The starting design was an 81-residue helical minibinder that lay with its second and third helices against a methyltransferase from Methanoculleus.

Target sequence: MLMVTVICFLDNPKVAFREVKRVLLPQGTLVIGFIEREGRIARRYLEERGKHRFLSRARFYSYDEVLGYLRDTGFRELHVESHVGFCVIASQKI

Starting binder: MSVEEFIREMERRAEELEERGERGDVAVLAELFRLIAEIARRADRDEESADELFKEILDIMDLQAKVALRLIERLRRLAAQ

Backbone model:
């Protein structure tokens, strides 16, 4: 299952990941893309604060936080790719 | 096609697909995700262009945020029924 993540707009990503696990088929996949809080894109966002109407509602998580939430909810990462602070984690339901 | 032209096309598709509900929003989010990932890979390979590409990524993500928030609101309304 390819899932374009909306975790930036949720109060608790772990709850969302538990729900995804519940509805996924065995060995189903969850793909998450996000702006890393400490990355270059997030830094550029802070320099341009006020220019974006909807992204201001987003919460930026660190890579370690997102990976931890995935592992805590029963997903195993298969592939991690990060470019300039945009991270994509492909994970699989255990 | 330039990134600016692509953003306008995705905005047009987002408005057109809004009338189709949750399935339309999911389709737009998936396309925007793929584009963001591609531009981020380009920025990693080409430092001279990186600053402009960061600006493009943020503009695309703002559109993604608009569609994502709309999808979330629709799902909340359905859950309340």
């Amino acid at each position: 299952m390819l899932m374009v993540t909306v975790i930036c707009f949720l109060d608790n990503p772990k709850v969302a990941f538990r729900e995804v696990k519940r509805v996924l088929l065995p060995q189903g996949t969850l793909v998450i893309g996000f702006i890393e809080r400490e990355g270059r894109i997030a830094r550029r966002y802070l320099e341009e604060r006020g220019k974006h109407r909807f992204l201001s509602r987003a919460r930026f998580y660190s890579y370690d936080e997102v990976l931890g939430y995935l592992r805590d909810t029963g997903f195993r990462e298969l592939h991690v790719e990060s470019h300039v602070g945009f991270c994509v984690i492909a994970s699989q339901k255990i | 096609m330039s990134v600016e032209e692509f953003i306008r096309e995705m905005e047009r598709r987002a408005e057109e697909l809004e009338e189709r509900g949750e399935r339309g929003d999911v389709a737009v989010l998936a396309e925007l995700f793929r584009l963001i990932a591609e531009i981020a890979r380009r920025a990693d390979r080409d430092e001279e262009s990186a600053d402009e590409l960061f600006k493009e990524i943020l503009d695309i993500m703002d559109l993604q945020a608009k569609v994502a928030l709309r999808l979330i609101e629709r799902l909340r309304r359905l859950a309340a029924q």

All structures and binding effects described here were predicted computationally, not measured.

Helix 2 covered the target's strands, with binder Phe33 set among target Val4, Val31, Gly33, Phe86 and Val88. Helix 3 offered acidic side chains to target Arg40 and Arg44, then ran past target Ile41, Tyr45 and Phe54 toward the loop holding Phe9. This design was the first reference, meaning the best design so far, from which each variant was made and against which it was judged.

## Arg41→Glu and Leu69→Tyr

This pair of mutations scored about level with the reference. Binder position 41 exchanged its salt bridge to target Glu81 for a like-charge approach. Tyr69 left target Phe54 but hydrogen-bonded to the target backbone at Arg57 and Ala58. Gains and losses may have cancelled, and neither mutation was kept.

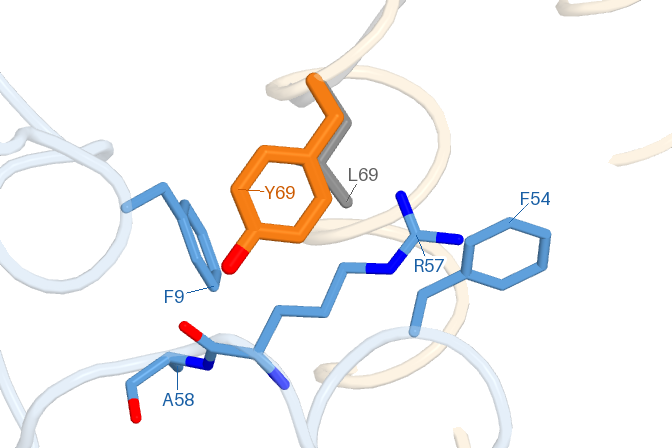
Leu69→Tyr, with the old side chain in gray, the new one in orange, and target Phe9, Phe54, Arg57 and Ala58 in blue. Dashes in these pictures mark polar contacts in a single prediction; only those that persist from model to model count as bonds in the text.

## Ala40→Phe and Lys55→Gln

Together these were expected to reduce affinity. Binder Ala40 had rested on target Phe86, while Lys55 only grazed target Arg44 and Glu48. The variant could not be placed reliably, so crowding by the new ring was only a possibility.

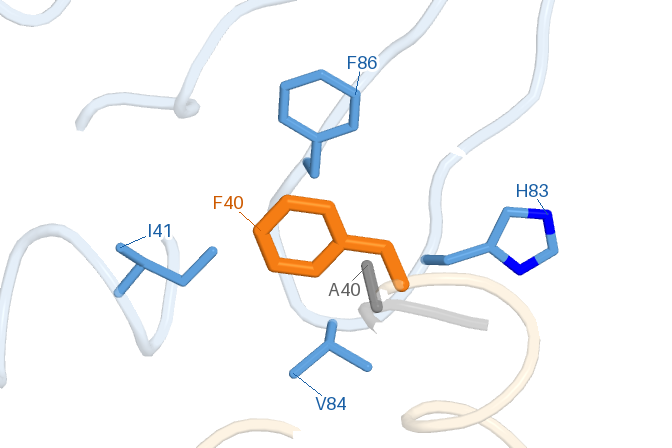
Ala40→Phe beside target Ile41, His83, Val84 and Phe86.

## Glu47→Trp

Predicted affinity was essentially unchanged, and the reference stood. Packing against target Arg40 replaced the salt bridge to it. An indole can lie favorably against arginine, which may have compensated for the lost charge pair.

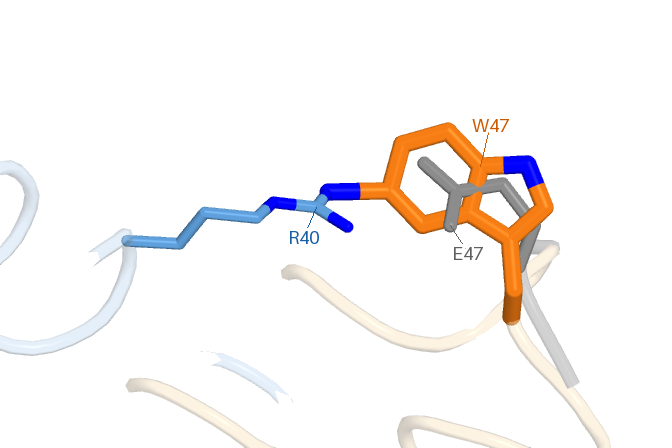
Glu47→Trp next to target Arg40.

## Leu29→Tyr

The tyrosine variant scored below the reference. Leucine had made a nonpolar contact with target Val4. A larger, rigid ring may fit poorly on this strand, though no dependable binding geometry emerged to confirm it.

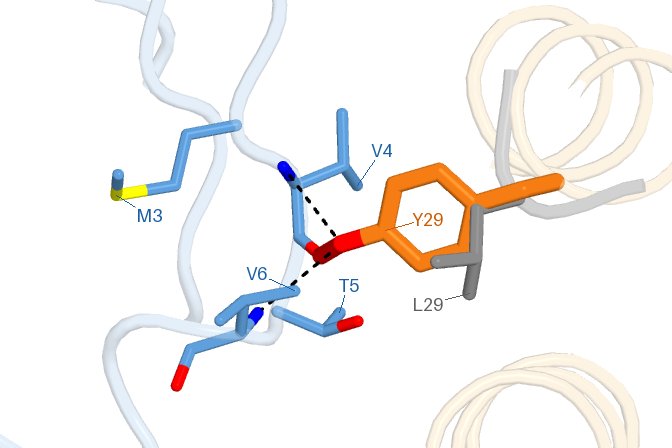
Leu29→Tyr with target Met3, Val4, Thr5 and Val6.

## Phe33→Met and Glu47→Asn

These mutations made no clear difference to predicted affinity and were dropped. Binder Met33 kept target Gly33 but traded the ring's other partners for Met3 and Thr5. Asn47 hydrogen-bonded to target Arg40 in place of the salt bridge. Both sites seemed able to accept related chemistry.

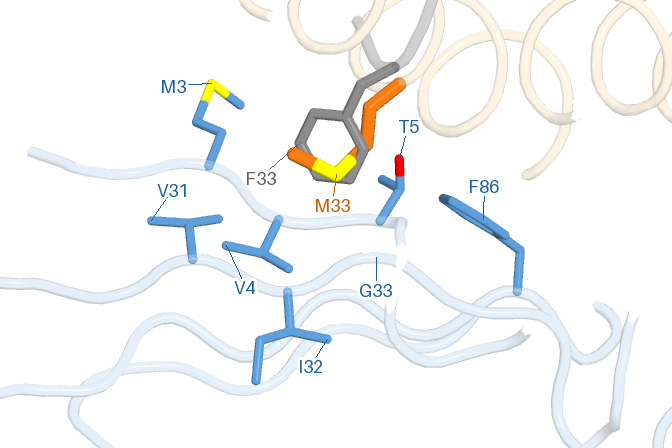
Phe33→Met among target Met3, Val4, Thr5, Val31, Gly33 and Phe86.

## Ala37→Met and Lys66→Gln

Reduced affinity was expected for this pair. Binder Met37 reached target Glu81, Phe86 and Val88, where alanine had only brushed Phe86, and Gln66 preserved lysine's contact with target Phe54. The fuller packing left the decline unexplained.

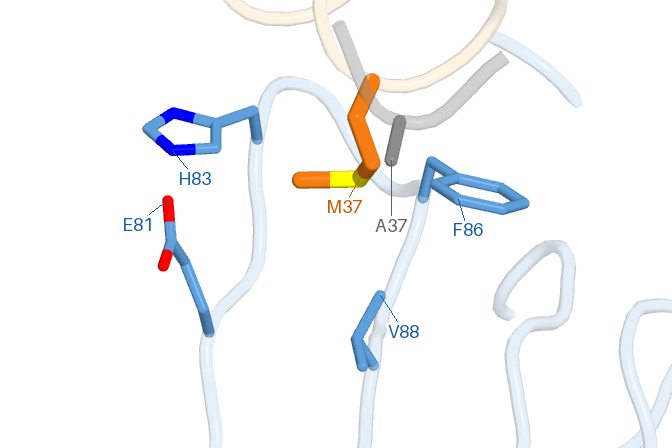
Ala37→Met facing target Glu81, His83, Phe86 and Val88.

## Ala37→Val and Ala50→Arg

The variant scored on a par with the reference and was not adopted. Binder Val37 hardly engaged the strands. Arg50 reached target Val84 but brought positive charge near target Arg40, and binder Glu47 and Asp51 lost their salt bridges. Those bridges were apparently dispensable here, or offset by new contacts.

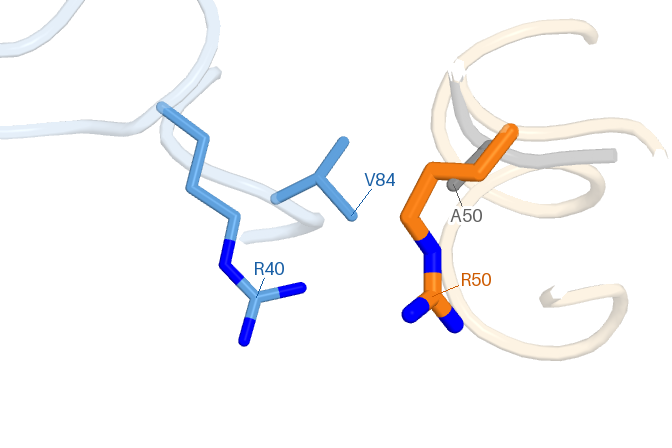
Ala50→Arg near target Arg40 and Val84.

## Leu58→Trp and Gln64→Trp

This combination scored far below the reference. Binder Leu58 had nestled among target Ile41, Arg44, Tyr45 and His52, whereas Gln64 scarcely reached target Val4. Overfilling the leucine's site was a plausible cause, but the modelled complex was uncertain and neither mutation was tried alone.

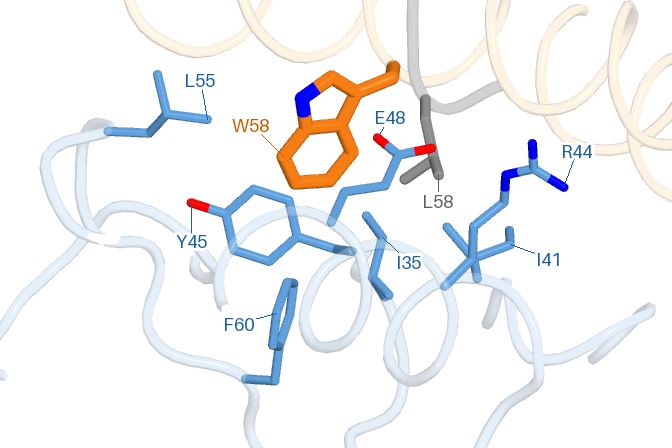
Leu58→Trp amid target Ile35, Ile41, Arg44, Tyr45 and Leu55.

## Ile57→Phe and Ala65→Phe

The two phenylalanines were expected to reduce affinity sharply. Binder Ile57 had leaned on target Ile41, and Ala65 on target Phe9 and Phe54. No trustworthy arrangement was found, and either ring might have held helix 3 off the surface.

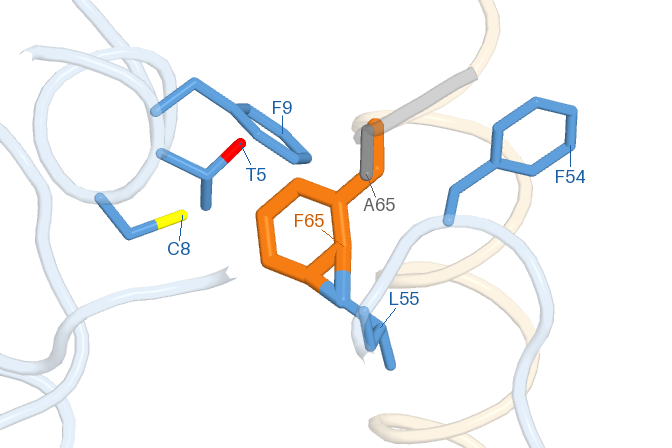
Ala65→Phe with target Thr5, Cys8, Phe9, Phe54 and Leu55.

## Lys55→Arg and Leu58→Val

With these mutations the design scored below the reference. Binder Arg55 pressed against the similarly charged target Arg44, which lysine had only skimmed, and the shorter Val58 lost target Ile41. Repulsion, poorer filling or both could have been responsible.

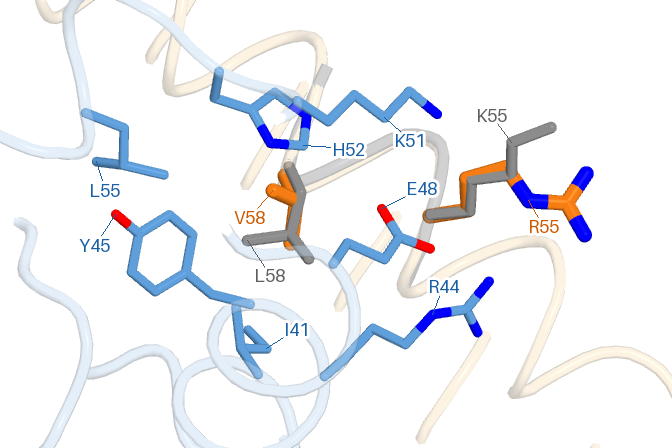
Leu58→Val and Lys55→Arg opposite target Ile41, Arg44, Tyr45, Glu48 and His52.

## Ala65→Glu

Glutamate here was expected to reduce affinity. Alanine's methyl group had sat against target Phe9 and Phe54, a setting probably too tight and nonpolar for a carboxylate. The variant's placement remained unresolved.

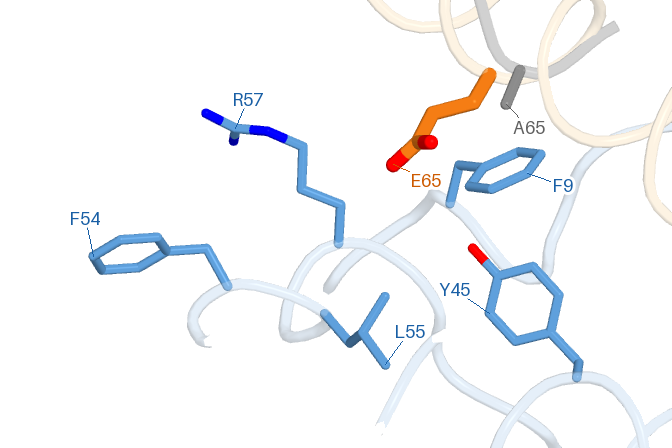
Ala65→Glu near target Phe9, Tyr45, Phe54, Leu55 and Arg57.

## Leu29→Phe

This mutation scored below the reference. The ring retained leucine's contact with target Val4 and added Val6, so the contacts did not account for the loss. Taken with the tyrosine result, it suggested that binder position 29 disfavored aromatic rings, with or without a hydroxyl.

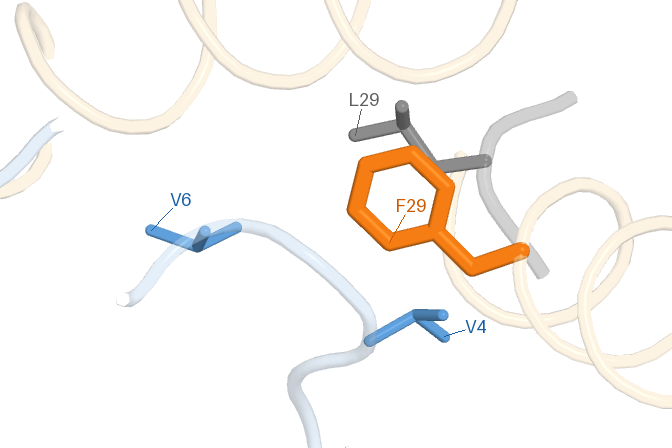
Leu29→Phe beside target Val4 and Val6.

## Phe54→Ile and Gln64→Tyr

The pair was expected to enhance affinity and became the new reference. Binder Ile54 kept the same target partners as phenylalanine: Arg40, Ile41, Arg44 and Val84. Tyr64 lay against target Val6 and Phe9, a nonpolar patch that glutamine had not engaged. Binder Asp51 also switched its salt bridge from target Arg44 to Arg40. The added aromatic packing may have helped, but so may the smaller residue at binder position 54, and their effects were not separated.

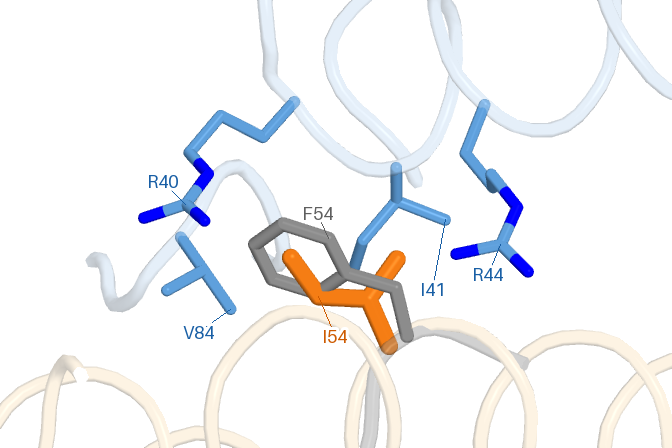
Phe54→Ile among target Arg40, Ile41, Arg44 and Val84.

## Asp62→Trp

The variant scored far below the new reference. Binder Asp62 had hydrogen-bonded to the target backbone at Arg53, Phe54 and Leu55. A compact carboxylate can accept bonds from successive backbone amides, which tryptophan cannot do. Losing that anchor probably mattered, although the variant gave no reliable complex to inspect.

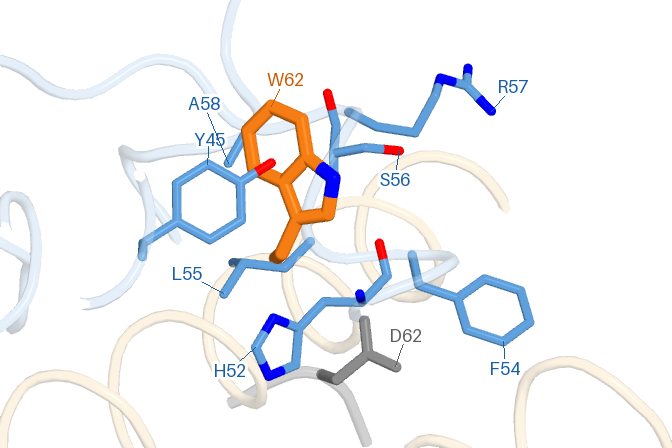
Asp62→Trp laid onto the earlier design's pose, with target Tyr45, His52, Phe54, Leu55 and Arg57.

## Asp51→Glu

A large reduction in affinity was expected from this mutation. Aspartate had formed a salt bridge with target Arg40 and a backbone hydrogen bond with target Arg44. Since the charge was preserved, the extra methylene may have upset the local geometry, but the binding mode was too uncertain to explain so large an effect.

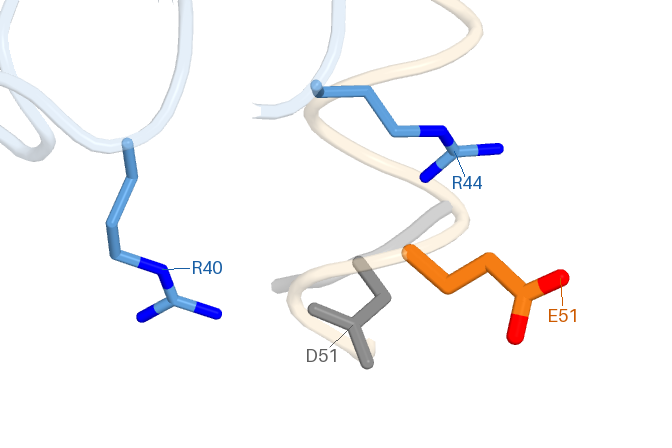
Asp51→Glu superimposed on the earlier design's pose, with target Arg40 and Arg44.

## Ala65→Gly

Glycine scored above the reference and was carried forward. It largely gave up alanine's contacts with target Phe9 and Phe54. Elsewhere, binder Phe33 gained target Thr5 and Val6, and binder Met61 gained Val6 as Ala68 lost it. Although glycine usually destabilizes a helix, removing the methyl may have let the binder settle more closely, consistent with the poorer results of both variants that enlarged this position.

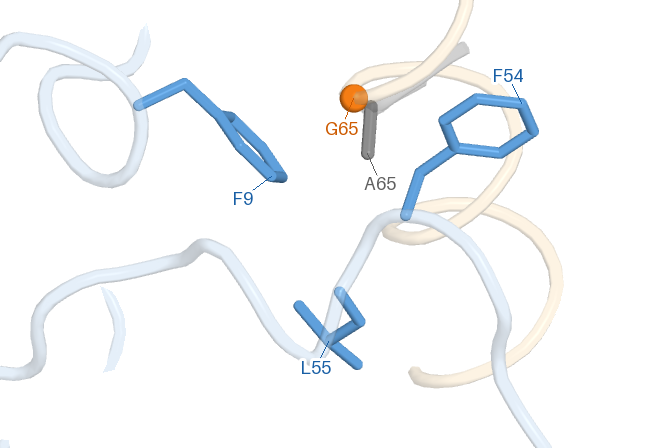
Ala65→Gly facing target Phe9, Phe54 and Leu55.

## The final design and the target's preferences

The best design combined Phe54→Ile, Gln64→Tyr and Ala65→Gly. It scored far above the start, and its interface was predicted with confidence.

Final binder: MSVEEFIREMERRAEELEERGERGDVAVLAELFRLIAEIARRADRDEESADELIKEILDIMDLYGKVALRLIERLRRLAAQ

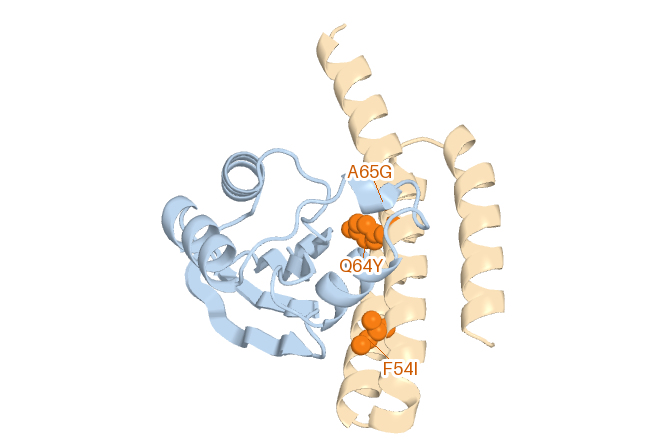
The whole final complex, with the target in pale blue, the binder in pale orange and side chains that differ from the start as orange spheres.

The predictions favored a nonpolar face with carefully sized side chains. On helix 2, Phe33, Ile36 and a small Ala40 covered the target's strands. On helix 3, Ile54, Ile57 and Leu58 gathered around target Ile41, while Met61 and the aromatic Tyr64 met target Val6 and Phe9. Binder position 65 did best with no side chain at all.

Among the binder's polar residues, the predictions favored keeping the short acids: Asp62 against the target backbone from Arg53 to Leu55, and Asp51 beside target Arg40 and Arg44. Binder position 47 was more forgiving.

The single mutations argued against aromatics at binder position 29, glutamate at 51 or 65, and tryptophan at 62. Methionine at 37, rings at 40, 57 or 65, arginine at 55 and resizing Leu58 also looked unfavorable, though each was tested only alongside another mutation.